# Fitting a nanobody to a sigma-70 region 2 domain

The surface this nanobody covers is mostly helical, with a patch of aromatic and aliphatic side chains beside a stretch rich in acidic ones. It belongs to an RNA polymerase sigma-70 region 2 domain-containing protein from Telmatocola sphagniphila.

Target sequence, possibly one domain of the protein: MLIPMTVPVSIPVLSLEARQQAFVTILPLLETKARFALRDLASPHDREDAVAEVVALAWEHFRQSRPLPASRFIQQIPLFIATVRQRLSSCPV

Starting nanobody (VHH): QVQLVESGGGLVQAEGSLRLSCLVSGDVSLPFTIGWYRQAPGKQREFVARIKYSGSTSYADSVRGRFTISKDNSKKTLYLQMGSLQPEDTAVYYCRLVAPRRYWGQGTQVTVSS

Predicted complex (target, then binder):
């Protein structure tokens, strides 16, 4: 008996799911660092929006990049925060 | 690419209600945050409500208690249930997605007459 040759086209979904799980493990630290670094923003809702932007930017790099150890990626968190700060100070209405 | 299409805006009397919808199409991966902003004529765009990737919600003080944000993942749709509407709520309402990039919809007009 031979193995069925039909395979569902789901391999990209599995790879994406694995990356999402890996990102979830660093997410609490990322949020903690971002929220602390951005605590000087006057509005709480502006602060949470900025934290969400840091998370989204970090995910973009985490997803696109070749796989990095979480410790290496965590070292990039200050850069993501700085990028969001620059966008906030230079963003037109 | 990701596209956001708002709908449900219109003219409503004070103390009335409206439900806005935002259909999200394209490849959107977790984690993402999605929400509503609004801009009244001559004013800066302001935050209204947000659902974070974790599912937690937040609201601007001016709408807390009157507006409810929710989403239906199976329909890829974000909702804003607006109640107890006042003339001050008159604005163009924008859907905003924070995912690999920042995305905005084109907006839907809400007008609250006194």
């Amino acid at each position: 008996m031979l193995i069925p040759m039909t395979v569902p086209v789901s391999i990209p979904v599995l790879s994406l799911e694995a990356r999402q799980q890996a990102f979830v493990t660093i997410l609490p630290l990322l949020e903690t660092k971002a929220r602390f670094a951005l605590r000087d923003l006057a509005s709480p809702h502006d602060r949470e929006d900025a934290v969400a932007e840091v998370v989204a930017l970090a995910w973009e790099h985490f997803r696109q990049s070749r796989p990095l150890p979480a410790s290496r990626f965590i070292q990039q968190i200050p850069l993501f925060i700085a990028t969001v700060r620059q966008r906030l100070s230079s963003c037109p209405v | 690419q990701v596209q956001l299409v708002e709908s449900g805006g219109g003219l409503v009397q004070a103390e009335g209600s409206l439900r806005l919808s935002c259909l999200v199409s394209g490849d959107v991966s977790l984690p993402f945050t999605i929400g509503w902003y609004r801009q009244a004529p001559g004013k800066q765009r302001e935050f209204v409500a947000r659902i974070k990737y974790s599912g937690s919600t937040s609201y601007a003080d001016s709408v807390r208690g009157r507006f409810t944000i929710s989403k239906d993942n199976s329909k890829k749709t974000l909702y804003l249930q607006m109640g107890s509407l006042q003339p001050e709520d008159t604005a163009v309402y924008y859907c905003r997605l924070v995912a690999p990039r920042r995305y905005w919809g084109q907006g839907t007009q809400v007008t609250v007459s006194s």

Numbering runs sequentially along each chain and follows no antibody scheme. All structures and outcomes here come from computation, not from experiment.

At the start, the binder's CDR1 loop lies against target F23 and W59, CDR2 reaches target E31 and H45, and CDR3 follows the helix carrying target A52, E53 and E60. Binder Y37, R50 and R96 converge on target D49. This design is the first running best, and each mutant is built on the running best and compared with it.

## Mutant 1: T33N

Binder T33, in CDR1, rests against target A52. With T33N, the binder is predicted to hold the target about as firmly as before.

The asparagine keeps that contact and hydrogen-bonds to target D49, while binder S29 gains a bond to target E60. New hydrogen bonds may merely repay the cost of stripping water from polar groups. T33 stays.

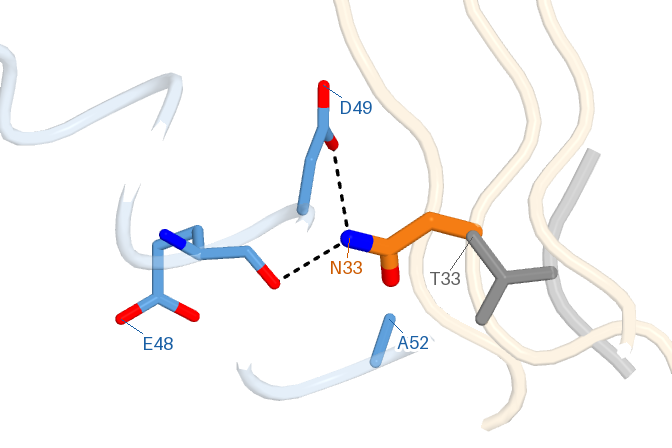
T33N beside target E48, D49 and A52, with the old side chain in gray, the new one in orange and target residues in blue. Each close-up shows one of several predicted models, with close polar atoms joined by dashes; the description keeps to bonds found in a majority of the models.

## Mutant 2: S29R + R50S + Y53I

Binder S29, in CDR1, hydrogen-bonds to target W59 and R63. In CDR2, R50 forms a salt bridge with target D49 and bonds to the backbone of target H45, while Y53 bonds to target E31 and touches V55. These replacements push predicted binding downward and are dropped.

No reliable bound arrangement emerges. Losing the arginine's charge pairing is a plausible cause, but the three effects cannot be separated.

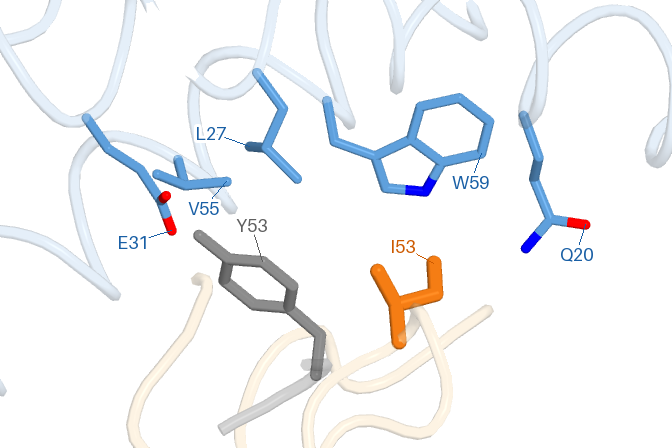
Y53I among target L27, E31, V55 and W59.

## Mutant 3: P100A

Binder P100, in CDR3, leans on target E60. Predicted affinity with alanine improves on the running best, so P100A is carried forward.

The backbone at position 100 now hydrogen-bonds to target R87. Binder P31 also gains contact with target A56, and binder V98 with target D49. Removing proline's ring probably frees the backbone to settle against the target.

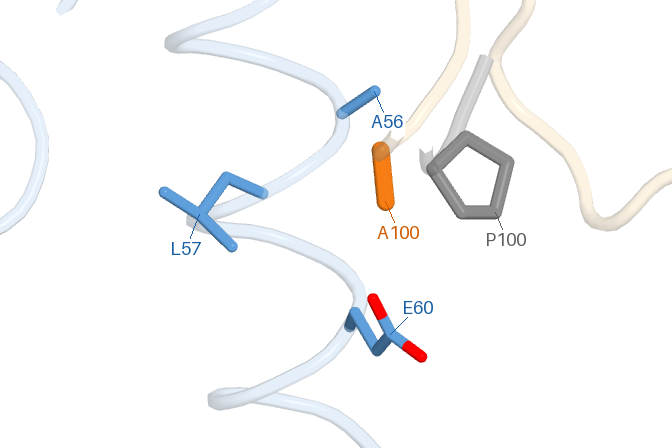
P100A near target A56, L57 and E60, with the old binder laid onto the new pose.

## Mutant 4: A100L

Binder A100 meets target R87 through its backbone. With A100L, the modelled binder holds the target less firmly, and alanine stays.

Leucine keeps the backbone bond and adds contact with target A56, L57 and E60. These contacts do not explain the decline, a reminder that touching more surface need not mean fitting better.

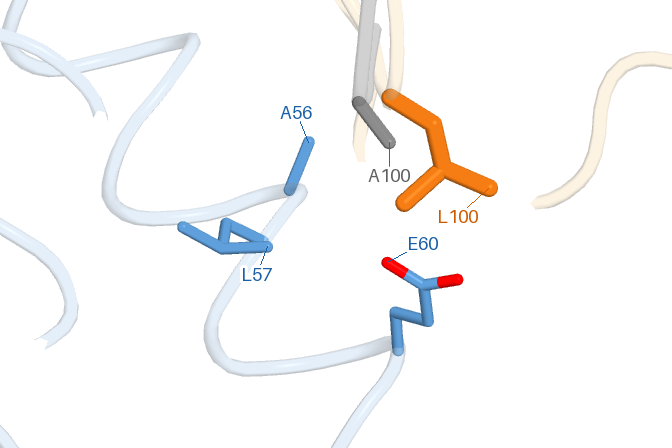
A100L beside target A56, L57 and E60.

## Mutant 5: T33K + Y53K + R102N

Binder T33 grazes target D49 and A52, and binder Y53 lies against target E31, A52 and V55. In CDR3, R102 forms a salt bridge with target E53. Together, the replacements push computed binding sharply downward and are discarded.

The binder can no longer be placed with confidence. The lost ring, the lost salt bridge or crowding at position 33 could each contribute. Adding lysines evidently does not guarantee a match to an acidic surface.

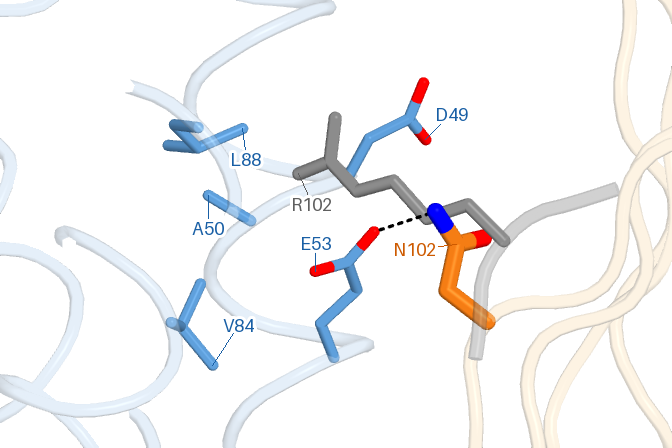
R102N near target D49, A50, E53 and L88.

## Mutant 6: P31H

Binder P31, in CDR1, sits against target A56 and W59. With histidine, expected affinity rises, and this mutant becomes the running best.

H31 contacts target Q20, F23 and W59. Binder L30 trades its backbone bond to W59 for packing against it, and binder R102 gains contact with target D49. A flat aromatic ring probably covers this largely nonpolar patch better than compact proline does.

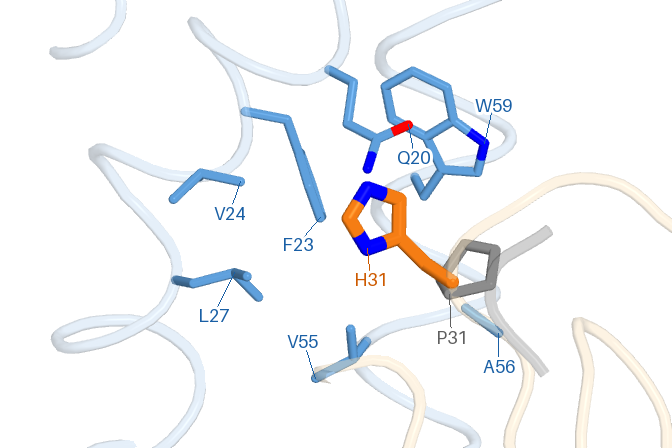
P31H among target Q20, F23, A56 and W59.

## Mutant 7: A99S

Binder A99, in CDR3, only brushes target E53 and A56. With A99S, the binder is predicted to hold the target far less firmly, so A99 remains.

Serine still skims A56, but the binder shifts. Its H31 loses target F23 and W59, which binder F32 takes over. Binder Y53 reaches target V24, and binder S29 loses its bond to target E60. The penalty probably reflects this rearrangement more than the hydroxyl's own contacts.

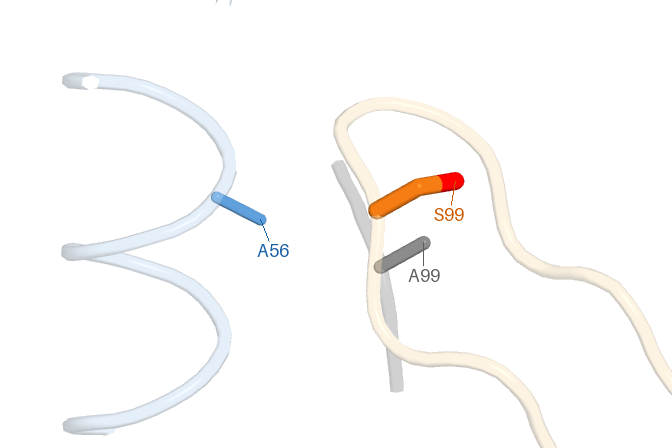
A99S beside target A56.

## Mutant 8: Y53P

Binder Y53 spreads over target L27, E31, A52 and V55, and hydrogen-bonds to E31. Y53P pushes predicted binding steeply downward and is not kept.

There is no dependable pose to inspect, but this time the replacement at position 53 stands alone. Proline removes a broad aromatic surface and restricts the CDR2 backbone, and either could account for the loss.

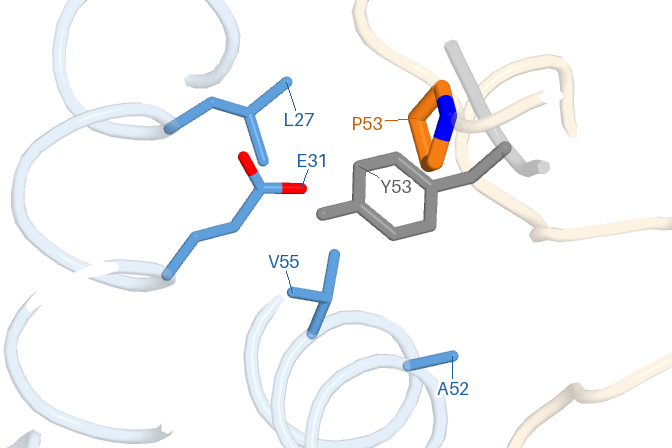
Y53P near target L27, E31, A52 and V55.

## Mutant 9: A100M

Binder A100 now touches target L57 as well as bonding to R87. Computed affinity with methionine falls far below the running best, and alanine stays.

M100 keeps the backbone bond and contacts target E60 instead of L57. Binder S29 switches its hydrogen bond from target E60 to W59, and binder R102 loses contact with target D49. The long nonpolar chain may be a poor neighbor for E60, unsettling other contacts.

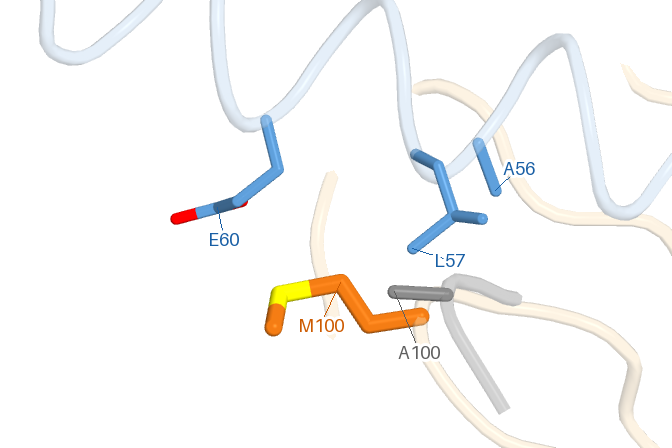
A100M beside target A56, L57 and E60.

## Mutant 10: L30Y + H31F + Y53W

Binder L30 touches target W59, and binder H31 touches target Q20, F23 and W59. Binder Y53 covers target L27, E31, A52 and V55. With these replacements, the modelled binder holds the target more firmly, and all three enter the running best.

Y30 rests on target Q20, while F31 spans target Q20, F23, V24, L27 and W59. W53 retains only target L27, and binder K52 moves its salt bridge from target E48 to E31. Phenylalanine's wider nonpolar coverage is an attractive explanation, although this mutant cannot assign the gain to any one replacement.

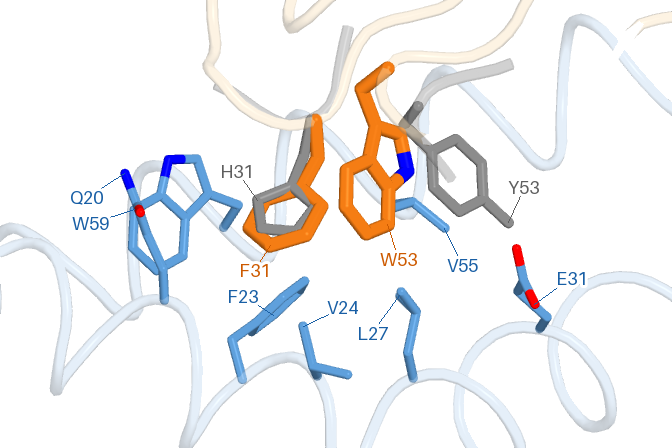
H31F and Y53W among target Q20, F23, V24, L27, E31 and W59.

## Mutant 11: A100Q

Binder A100 still bonds to target R87 through its backbone. A100Q leaves predicted binding essentially where it was and is not adopted.

Glutamine preserves that bond and touches target E60. Size alone therefore seems not to explain the leucine and methionine results. A polar amide may suit the neighboring acid better, though the rest of the binder has also changed.

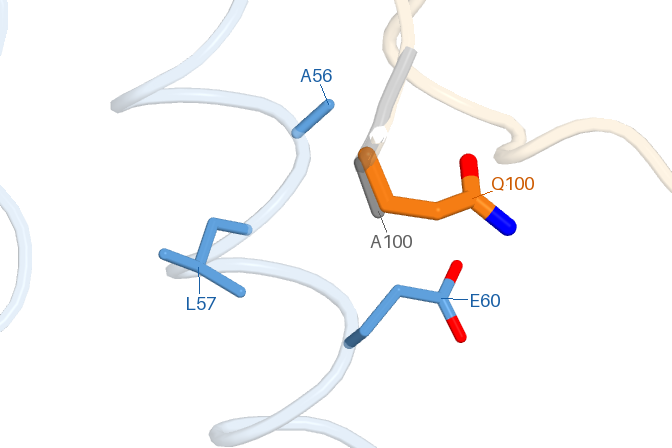
A100Q beside target A56, L57 and E60.

## Mutant 12: R50Y + V98I + A99V

Binder R50 engages target H45 and D49. In CDR3, V98 lies against target D49, A52 and E53, while A99 lightly touches target A52, E53 and A56. Expected affinity declines from the running best, and the set is dropped.

Y50 merely grazes target E48, I98 keeps the valine's partners, and V99 makes little contact. Binder R101 leaves target R87, and binder R102 loses target D49. The missing R50 salt bridge and hydrogen bond are likely contributors, but added bulk in CDR3 may matter too.

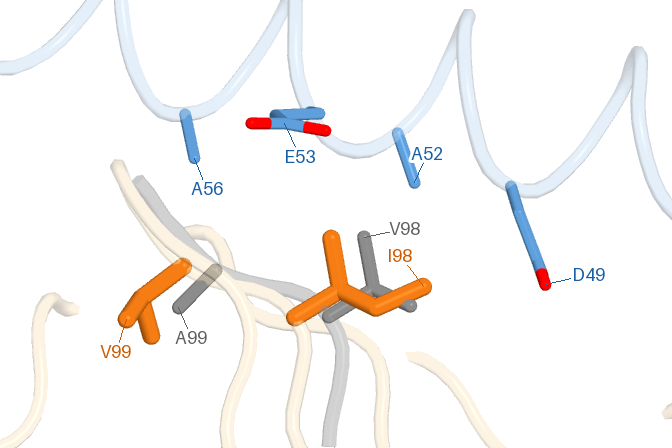
V98I and A99V along target D49, A52, E53 and A56.

## Mutant 13: S29F + F31Q + A99V

Binder S29 bonds to target E60, binder F31 covers the patch around target F23, and binder A99 hardly meets the target. With these replacements, the binder is predicted to hold on far less firmly, and none is kept.

The bound pose is too uncertain to read. Placing polar glutamine on a nonpolar patch is one plausible cost, but the other replacements may share the blame.

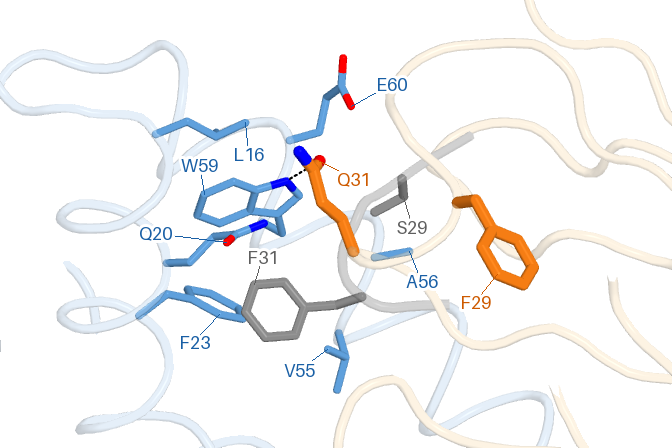
F31Q and S29F near target Q20, F23, W59 and E60.

## Mutant 14: Y30L + F31I + S54D

Binder Y30 touches target Q20, with F31 on the adjoining patch, while S54 in CDR2 has no stable partner. This combination pushes modelled binding far downward and is set aside.

L30 still touches Q20, and D54 finds no steady contact. I31 meets target F23, V55 and W59 but misses Q20, V24 and L27. That loss may outweigh new contacts from binder S29 to target W59 and from binder A100 to target E60, though F31I is not tested alone.

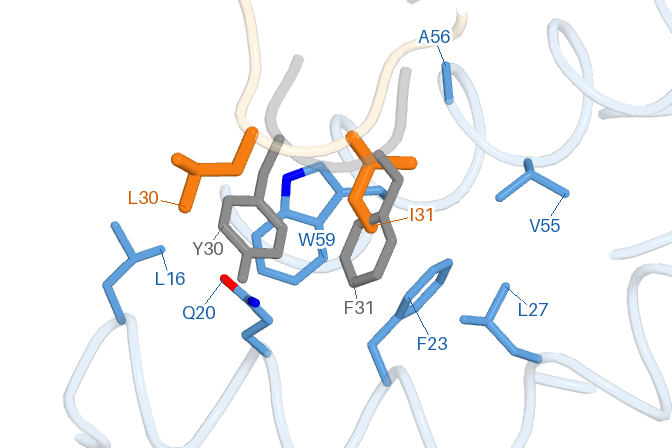
F31I and Y30L among target Q20, F23, L27, V55 and W59.

## Mutant 15: A99S

Binder A99 skims target A52, E53 and A56, in a design that now carries Y30, F31 and W53. Predicted affinity with serine shows no real departure from the running best, which keeps alanine.

S99 brushes E53 and A56, without the shift seen in mutant 7. The newer aromatic residues may anchor the pose better, so the effect of a replacement can depend on its background.

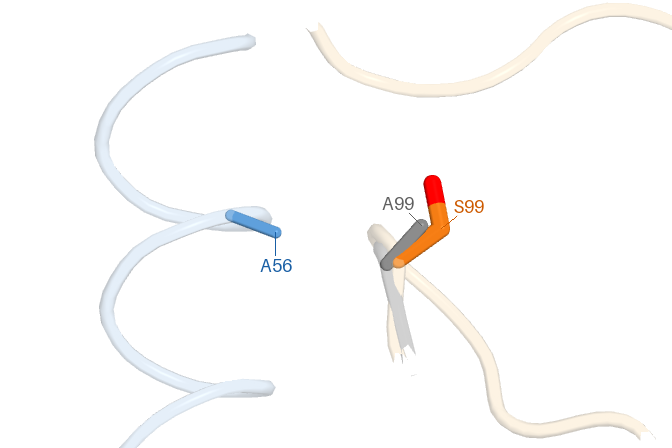
A99S next to target A56.

## Mutant 16: F31L

Binder F31 contacts target Q20, F23, V24, L27 and W59. With F31L, the computed hold on the target is much weaker, and phenylalanine stays.

Leucine reaches only F23 and W59. This single replacement suggests that hydrophobicity is not enough, and that the patch favors the breadth of an aromatic ring.

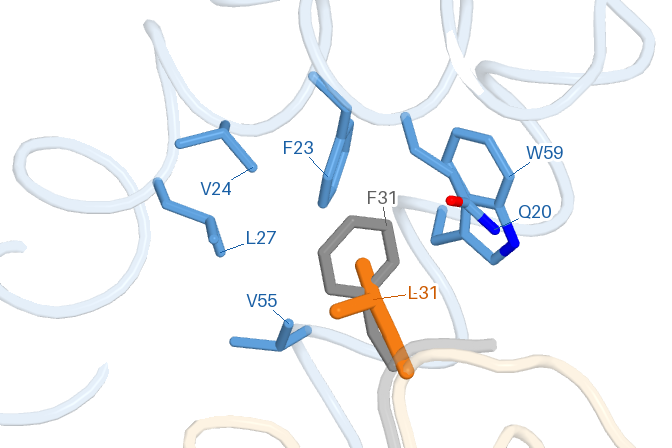
F31L among target Q20, F23, V24, L27 and W59.

## Mutant 17: R101D

Binder R101, in CDR3, lies against target R87, bringing two positive charges together. R101D leaves predicted binding about level and is not carried forward.

The aspartate sits near target E53, another like-charge pairing. Binder R102 gains bonds to the backbones of target R87 and C91 but loses contact with D49. These exchanges probably cancel out.

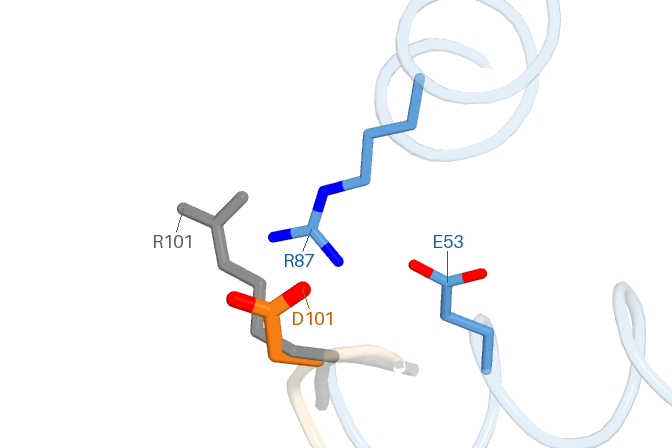
R101D with target E53 and R87.

## The resulting design

The overall best is mutant 10, which differs from the start by L30Y + P31F + Y53W + P100A. Its predicted binding is far better than the starting design's, and its interface is modelled with confidence.

Final sequence: QVQLVESGGGLVQAEGSLRLSCLVSGDVSYFFTIGWYRQAPGKQREFVARIKWSGSTSYADSVRGRFTISKDNSKKTLYLQMGSLQPEDTAVYYCRLVAARRYWGQGTQVTVSS

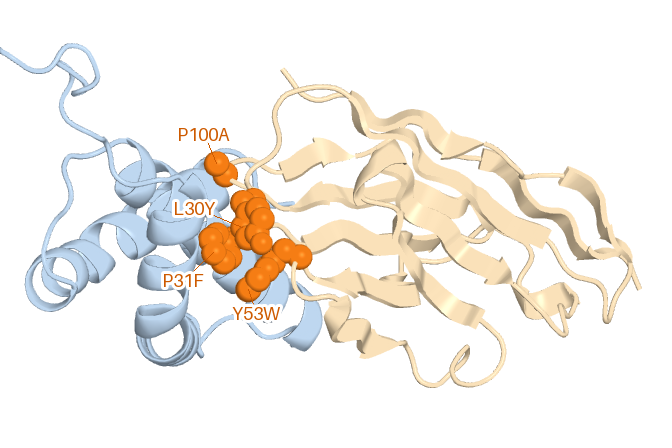
The whole final complex, with the target in pale blue, the binder in pale orange and side chains that differ from the start as orange spheres.

## What this target wants from a binder

The predictions favor an aromatic ring at binder position 31, with phenylalanine covering target Q20, F23, V24, L27 and W59. They also favor a large aromatic residue at binder position 53, against target L27. The individual benefits of W53 and Y30 remain untested.

On the acidic stretch, the favored design keeps binder Y37, R50 and R96 around target D49, with binder R102 paired to target E53 and binder K52 to target E31. None of these is replaced alone, so the case for them rests mainly on modelled contacts.

In CDR3, the predictions favor alanine at position 100, whose backbone bonds to target R87, and they tolerate glutamine there. Alanine is also the safer choice at 99, where serine is tolerated in only one of two backgrounds. They argue against proline at 53 or 100, leucine or methionine at 100, and giving up the aromatic ring at 31.